# A nanobody against an HPr protein, mutation by mutation

A greasy leucine juts from a helix of our target, an HPr family phosphocarrier protein from a Planctomycetota bacterium, just along the chain from a loop rich in aspartates. The binder is a nanobody modelled across both features. Every structure here, and every verdict on binding, comes from computation rather than measurement.

Target sequence: MEVERTVTVSNKYGLHARASTVLVKTATQYESDVRLGREGGDDFVDAKSILGIMSMGAECGANLCLKAEGADATDALDAISDLFKRKFDEE

Starting nanobody: EVQLLESGGGLVQPGGSLRLSCAASGRTFSNIVIGWFRQAPGKGREFVATIRWSDGRTYYGDSVKGRFTISRDNSKNTAYLQMNSLRAEDTAVYYCAAHEIRKGGENVGADSEYWGQGTQVTVSS

Here is the predicted structure of the unmutated complex.
């Protein structure tokens, strides 16, 4: 079963190298497949790939769609949503 | 399948320049990201630069911004990393990587990322 969430990038520097590393580290703790794309967009990257995440160029204010599929998908998106809520502990 | 072949590494003096190449083969590149990472002895892997193949947009790590330039040549399926003003701290094995961007209905959990074998860059007087 696929789970979806919308998150907003609210940390000042967006999904730059450090924030992207933290996101990947969190996502890789879960067995589920986790995807990240722009809200309303059709292109998705693997949230366990720093290269994919960086390529989105998501800046502060961007709205992103998270998708996860697997036994722990809800737990994965809860953890990742919390990162966005905490602004990746940058502010 | 995508295969990546790095070249261009070597020994250079501080302040010098090198150009790394990453030749990609296999599937046609329509929706892919190519990037570079580096790993110095005793340190973790560090993101260096990436280029989105579809539109050529580039992104850089903070430690190399302004000194390194990533580019592409679509006719040769090759990405380049031009490294200028090299410092001792840039000494590392540099890895090329590729990530396939997938459509929303496609499975992203299968082999969507590929890595090269690495090329050594040494900056020493």
């Amino acid at each position: 079963m696929e789970v979806e969430r919308t998150v907003t990038v609210s940390n000042k520097y967006g999904l730059h190298a450090r924030a992207s590393t933290v996101l990947v580290k969190t996502a890789t703790q879960y067995e589920s497949d986790v995807r990240l794309g722009r809200e309303g967009g059709d292109d998705f990257v693997d949230a366990k790939s720093i290269l994919g995440i960086m390529s989105m160029g998501a800046e502060c204010g961007a709205n992103l769609c998270l998708k996860a599929e697997g036994a722990d998908a809800t737990d994965a998106l809860d953890a990742i949503s919390d990162l966005f809520k905490r602004k990746f502990d940058e502010e | 399948e995508v295969q990546l072949l790095e070249s261009g590494g070597g020994l250079v003096q501080p302040g010098g320049s090198l150009r790394l190449s990453c030749a990609a083969s296999g599937r046609t590149f329509s929706n892919i990201v190519i990037g570079w990472f580096r790993q110095a002895p005793g340190k973790g892997r560090e993101f260096v630069a990436t280029i989105r193949w579809s539109d050529g947009r580039t992104y850089y790590g903070d430690s190399v911004k302004g000194r390194f330039t990533i580019s592409r040549d679509n006719s040769k399926n090759t990405a380049y990393l031009q490294m200028n003003s090299l410092r001792a701290e840039d000494t590392a094995v540099y890895y090329c990587a590729a990530h396939e961007i997938r459509k929303g209905g496609e499975n992203v959990g299968a082999d969507s990322e590929y890595w090269g074998q690495g090329t050594q860059v040494t900056v020493s007087s």

Numbering runs sequentially along each chain, with no antibody scheme. The nanobody's framework, CDR1 and CDR2 cover the target's helix around Leu51, while CDR3 follows the target's loop from Asp42 to Ser49. Mutations are always in the nanobody, and each trial builds on, and is compared with, the best design so far.

## Histidine in place of Lys103

Lys103, in CDR3, rests against the target's Asp42 and forms a salt bridge with Asp43. With histidine here, predicted binding weakens. Contact with Asp42 survives, but the bridge and nearby backbone hydrogen bonds go. Shorter and mostly neutral, histidine probably suits this acidic loop less well.

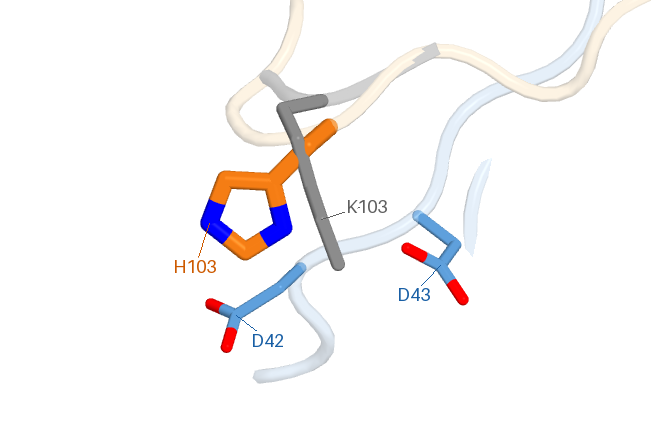
Histidine in place of Lys103 beside Asp42 and Asp43, with the old side chain gray, the new one orange and target residues blue. Each close-up shows one of several predicted models, with close polar atoms joined by dashes; the text goes by what most predictions agree on, which may be fewer bonds.

## Arginine in place of Lys103, tyrosine in place of Glu113

Alongside Lys103's salt bridge, this trial touches CDR3's Glu113, which hydrogen-bonds to the target's Ser49. The pair sharply weakens predicted affinity, leaving no reliable model of the complex. Arginine keeps the charge, so the bulky tyrosine is a plausible but unproven culprit.

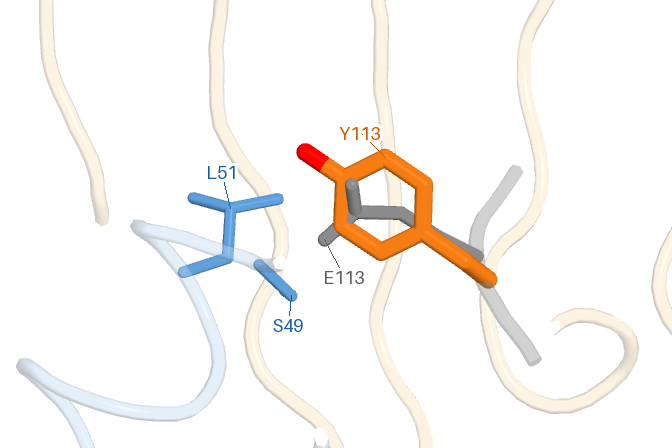
Tyrosine in place of Glu113, near the target's Ser49 and Leu51.

## Arginine in place of Gly104, proline in place of Val108

In CDR3, Gly104 hydrogen-bonds through its backbone to the target's Arg35 and Asp42, and Val108 leans on Arg35. This variant is predicted to gain affinity, and both mutations carry forward.

Arg104 keeps those bonds and reaches further across the target, adding a salt bridge to Glu4, packing on Phe44 and hydrogen bonds with Gly41 and Lys67, despite the latter's like charge. Pro108 still meets Arg35 and may stiffen the loop. Arginine's reach could explain the gain, though it is not tested alone.

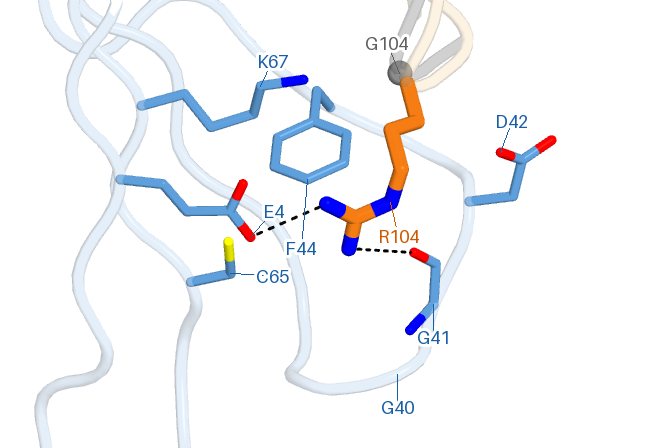
Arginine in place of Gly104, with the target's Glu4, Asp42, Phe44 and Lys67.

## Valine in place of His99

CDR3's His99 nestles among the target's Val45, Asp46, Ser49, Leu51 and Gly52, hydrogen-bonding to Ser49 and the Asp46 backbone. Predicted affinity after the swap to valine is reduced. Only the Leu51 contact remains, suggesting that this niche needs a longer side chain able to hydrogen-bond.

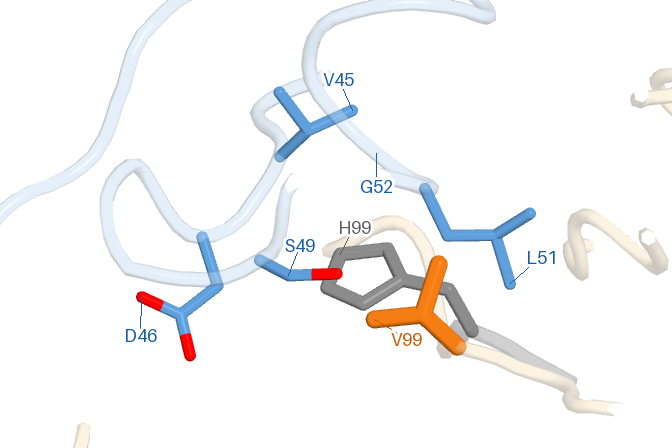
Valine in place of His99, among the target's Val45, Asp46, Ser49, Leu51 and Gly52.

## Isoleucine in place of Ala98, alanine in place of Pro108

In CDR3, Ala98 grazes the target's Leu51 and Pro108 lies against its Arg35. In the presence of both mutations, modelled binding appears unaffected, and neither is kept. Ile98 also just brushes Leu51, while Ala108 only skims the target's Asp33 and Arg35. Proline's packing seems dispensable.

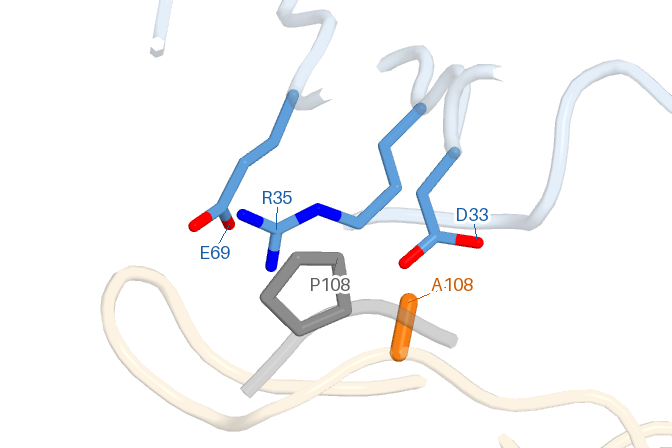
Alanine in place of Pro108, near the target's Asp33 and Arg35.

## Leucine in place of Arg52, tyrosine in place of His99

CDR2's Arg52 now makes only glancing contact with the target's Ser55, while His99 fills its niche by Ser49. The predicted outcome is a large loss of binding, with no dependable pose. Tyrosine may be too big for that niche, although removing Arg52's charge could also matter.

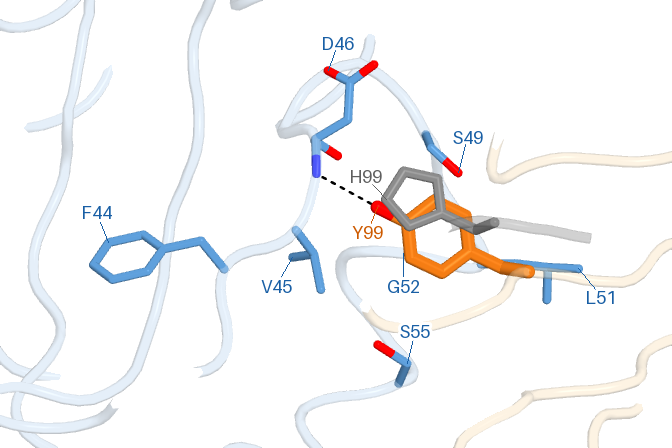
Tyrosine in place of His99, near the target's Asp46, Ser49 and Leu51.

## Arginine in place of Tyr59

Tyr59, in CDR2, lies over the target's Ser55 and Gly57 at the helix's end. With arginine, predicted binding holds steady, so tyrosine stays. Arg59 packs against the target's Met54 and Gly57 and hydrogen-bonds to the Met54 backbone, apparently trading one set of contacts for an equivalent one.

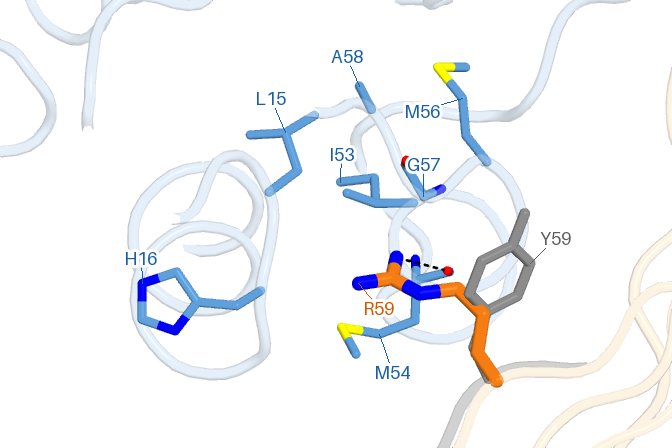
Arginine in place of Tyr59, beside the target's Met54 and Gly57.

## Glycine in place of Arg102

CDR3's Arg102 pairs backbone to backbone with the target's Phe44. Glycine here weakens predicted affinity. The hydrogen bond survives, so the contacts offer no clear explanation. Glycine may loosen the loop, or the positive charge may be missed near so many aspartates.

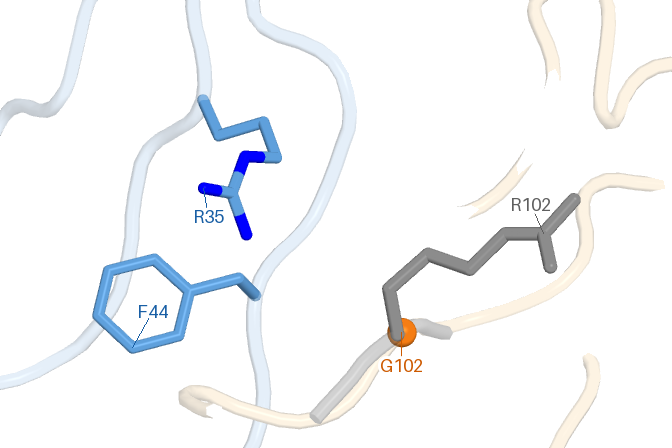
Glycine in place of Arg102, with the target's Arg35 and Phe44.

## Leucine in place of Pro108, threonine in place of Ser112

Pro108 sits against the target's Arg35, and Ser112, also in CDR3, lightly touches its Asp46. This variant is expected to keep its affinity, and is set aside. Leu108 reaches both target residues, while Thr112 stays marginal. Position 108 again looks tolerant.

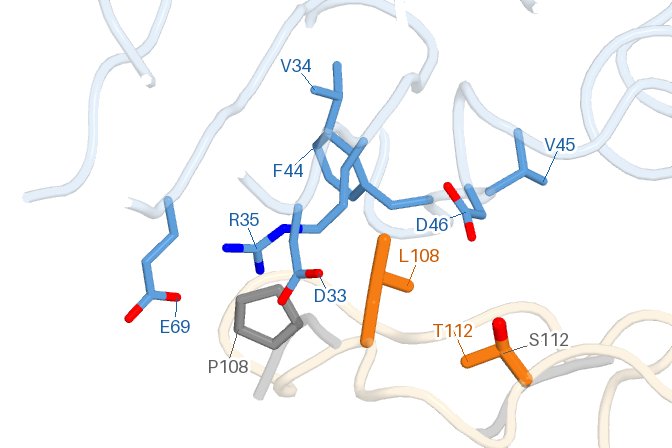
Leucine in place of Pro108 and threonine in place of Ser112, near the target's Arg35 and Asp46.

## Lysine in place of Arg102, tyrosine in place of Arg104

Arg102 pairs with the target's Phe44 backbone, and Arg104 bridges to its Glu4. Predicted affinity after these mutations is greatly reduced. Lys102 keeps the pairing. Tyr104 packs broadly and hydrogen-bonds to the target's Glu2, but the Glu4 bridge disappears and His99 loses its bond to Asp46. Extra packing seemingly cannot replace these polar links, though either mutation could contribute.

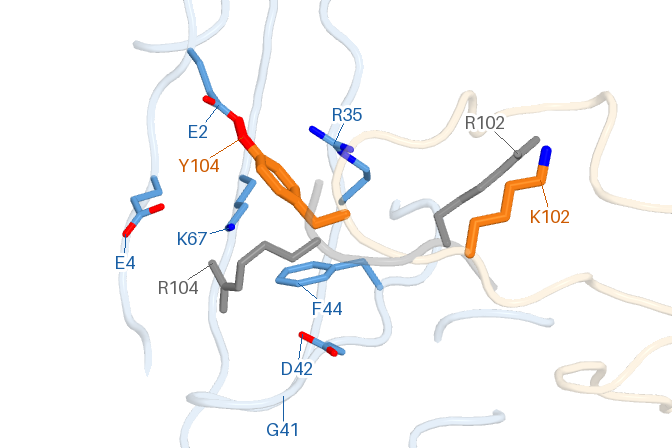
Lysine in place of Arg102 and tyrosine in place of Arg104, with the target's Glu2, Glu4, Arg35 and Phe44.

## Lysine in place of Ile101

CDR3's Ile101 packs against the target's Asp43. In the presence of lysine, modelled binding appears severely diminished, and no convincing complex emerges. A positive charge beside an aspartate sounds attractive, but isoleucine's branched, nonpolar shape may be needed to seat the loop.

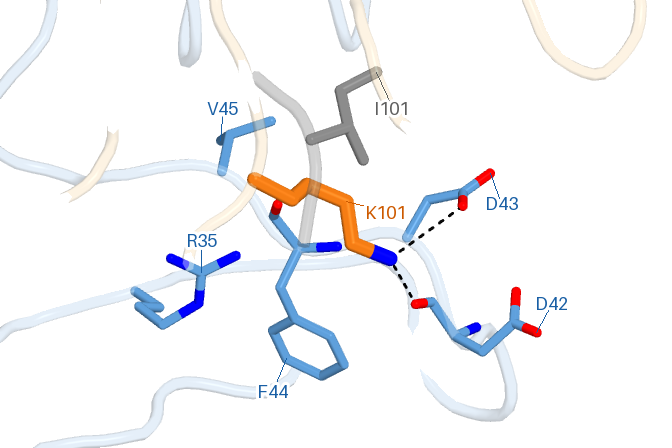
Lysine in place of Ile101, near the target's Asp43, Phe44 and Val45.

## Histidine in place of Tyr59, arginine in place of Glu100

Tyr59 covers the target's Ser55 and Gly57, whereas CDR3's Glu100 has no lasting target contact. The predicted outcome is a gain in binding, and both mutations are kept.

His59 preserves the packing and adds a hydrogen bond to the Ser55 backbone. Arg100 makes no stable contact either, but its charge may suit the acidic target from a distance. Either could be responsible.

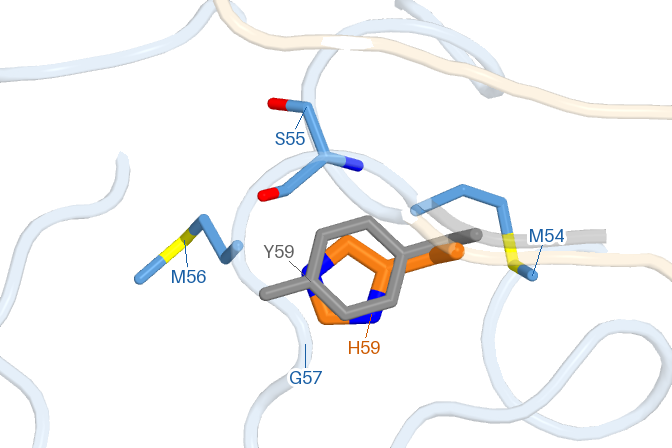
Histidine in place of Tyr59, beside the target's Ser55 and Gly57.

## Tyrosine in place of Thr50, histidine in place of Arg104

CDR2's Thr50 touches the target's Leu51, and Arg104 reaches its Glu4 and Gly41. With these mutations, predicted binding weakens. Tyr50 spreads onto the target's Met54 and Ser55, perhaps displacing His59, which loses its contacts. His104 hydrogen-bonds to the target's Lys67 but gives up the Glu4 bridge. Both changes may carry a cost.

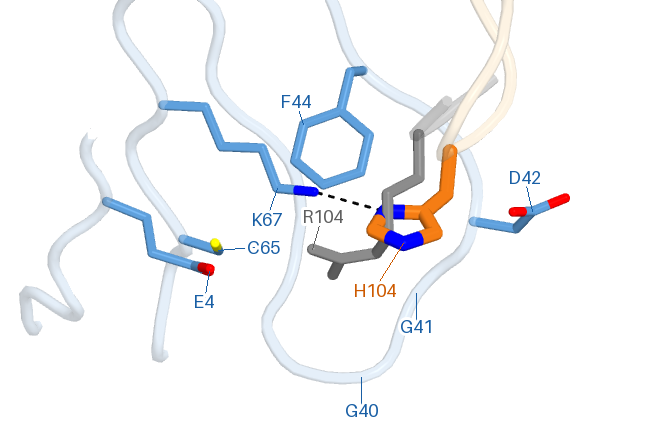
Histidine in place of Arg104, with the target's Glu4, Asp42, Phe44 and Lys67.

## Isoleucine in place of Val33, arginine in place of Gly35

In CDR1, Val33 packs against the target's Leu51 and Ser55, and Gly35 sits at the fringe of Leu51. The pair drastically weakens predicted affinity and yields no trustworthy pose. A large, charged side chain probably cannot fit against this hydrophobic helix, though isoleucine's share is unknown.

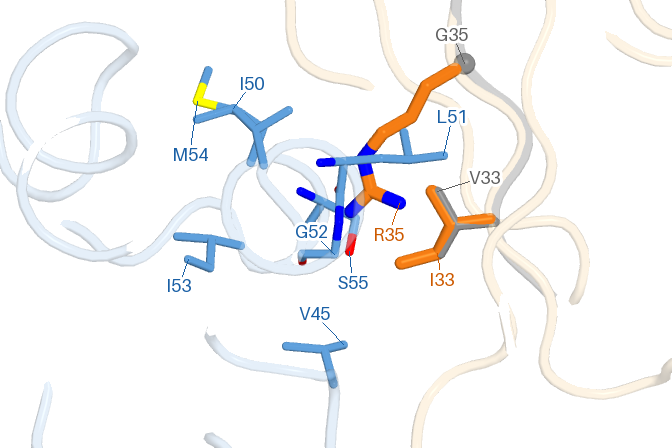
Isoleucine in place of Val33 and arginine in place of Gly35, laid onto the earlier design's pose near the target's Leu51 and Ser55.

## Histidine in place of Ile34, glutamine in place of Arg104

CDR1's Ile34 grazes the target's Leu51, while Arg104 holds its Glu4. This variant is predicted to lose affinity. His34 stays peripheral, and Gln104 keeps the target's Asp42 and Phe44 but lacks the salt bridge. That again points to arginine's charge, although histidine might also disturb the nanobody's core.

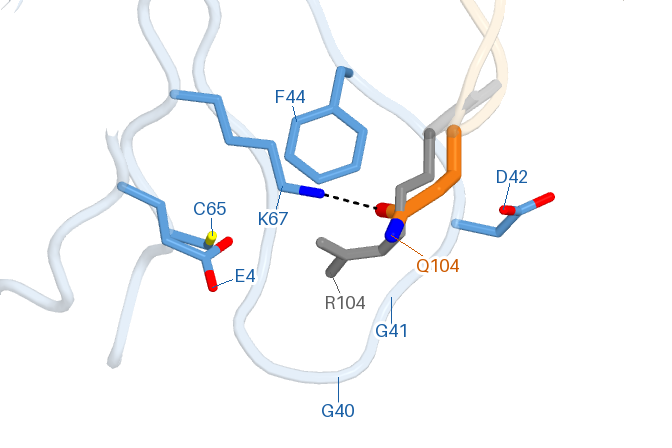
Glutamine in place of Arg104, with the target's Glu4, Asp42 and Phe44.

## Aspartate in place of Thr50, arginine in place of Ile101

Thr50 meets the target's Leu51, and Ile101 its Asp43. Predicted affinity after both mutations is steeply reduced, with no credible pose. Arginine echoes the earlier lysine at 101, and burying aspartate against leucine is probably costly too.

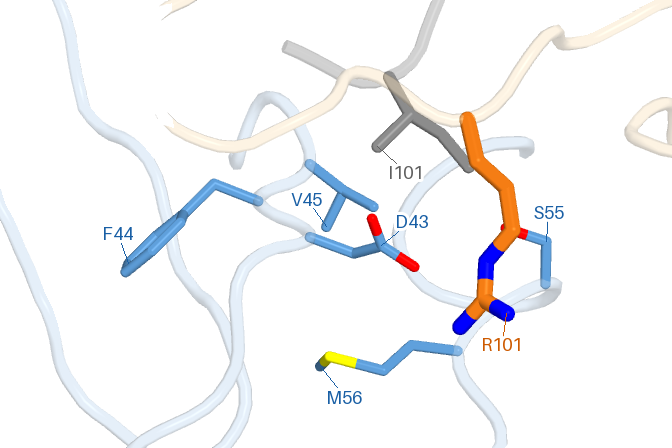
Arginine in place of Ile101, near the target's Asp43, Phe44 and Val45.

## Tyrosine in place of His59, methionine in place of Ile101

His59 hydrogen-bonds to the target's Ser55 backbone, and Ile101 rests on its Asp43. In the presence of these mutations, modelled binding appears diminished. Tyr59 loses that bond, while Met101 keeps Asp43 and adds the target's Val45. The missing bond may explain the drop, or methionine may be too flexible.

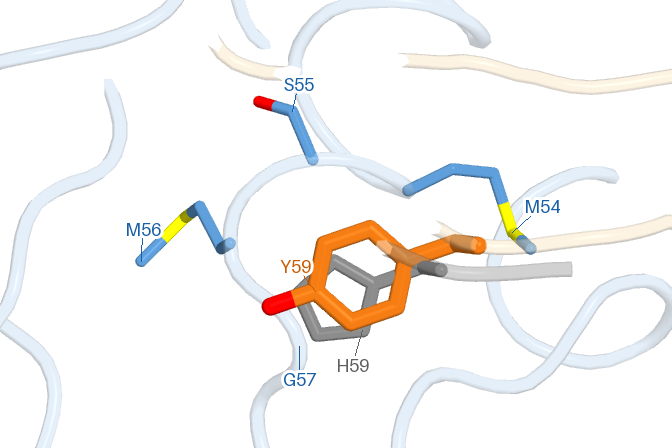
Tyrosine in place of His59, beside the target's Ser55 and Gly57.

## Tyrosine in place of Ile32

Ile32, in CDR1, makes no consistent contact with the target. The predicted outcome of tyrosine here is a gain in binding, and it is kept.

Tyr32 also stays off the target, so any effect is presumably indirect. Arg102 gains a salt bridge to the target's Asp33, but that bridge also appeared in weaker variants, so the contacts leave the gain unexplained.

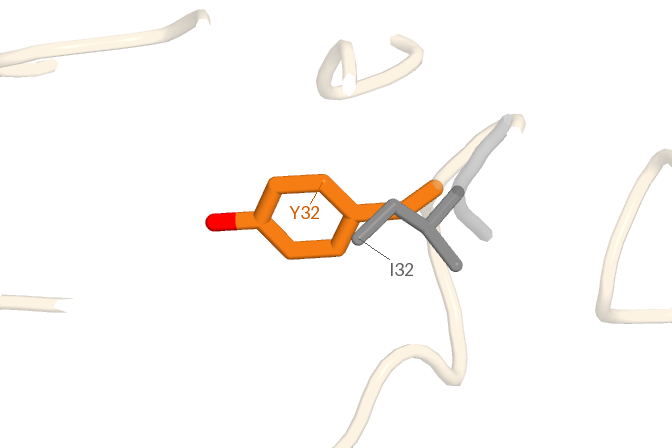
Tyrosine in place of Ile32, with no target residue close enough to draw.

## What this target wants

The best design overall carries Tyr32, His59, Arg100, Arg104 and Pro108, and is predicted to bind far better than the start.

Final nanobody: EVQLLESGGGLVQPGGSLRLSCAASGRTFSNYVIGWFRQAPGKGREFVATIRWSDGRTHYGDSVKGRFTISRDNSKNTAYLQMNSLRAEDTAVYYCAAHRIRKRGENPGADSEYWGQGTQVTVSS

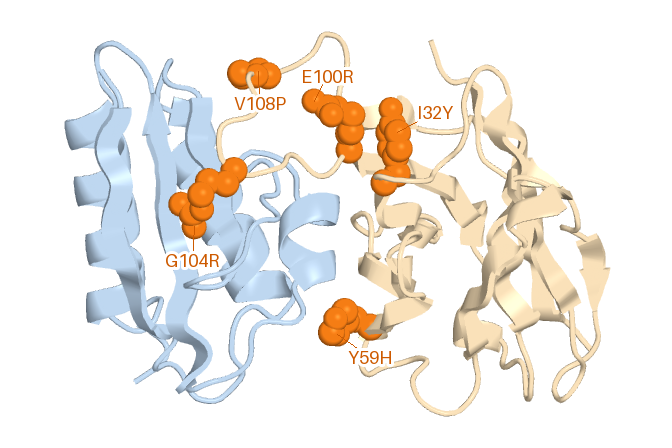
The final complex, with the target pale blue, the binder pale orange and side chains that differ from the start as orange spheres.

On the target's helix, the predictions favor a snug, uncharged cover: the nanobody's Val33, Phe37, Phe47 and Thr50 over the target's Ile50, Leu51, Met54 and Ser55, with His59 hydrogen-bonding at the end. The nanobody's His99 and Glu113 supply hydrogen bonds to the target's Ser49.

Along the acidic loop and its neighbouring strands, they favor nonpolar Ile101 followed by long, positive side chains: Arg102 toward the target's Asp33, Lys103 toward Asp43 and Arg104 toward Glu4, with backbone pairing underneath. Position 108 is forgiving.

The predictions disfavor a positive charge at nanobody position 101, valine at 99 and shorter, neutral residues at 102 or 103. Less certainly, since these changes came in pairs, they warn against giving up Arg104, putting tyrosine at 99 or 113, and adding bulk or charge at 35 or 50, beside the target's Leu51.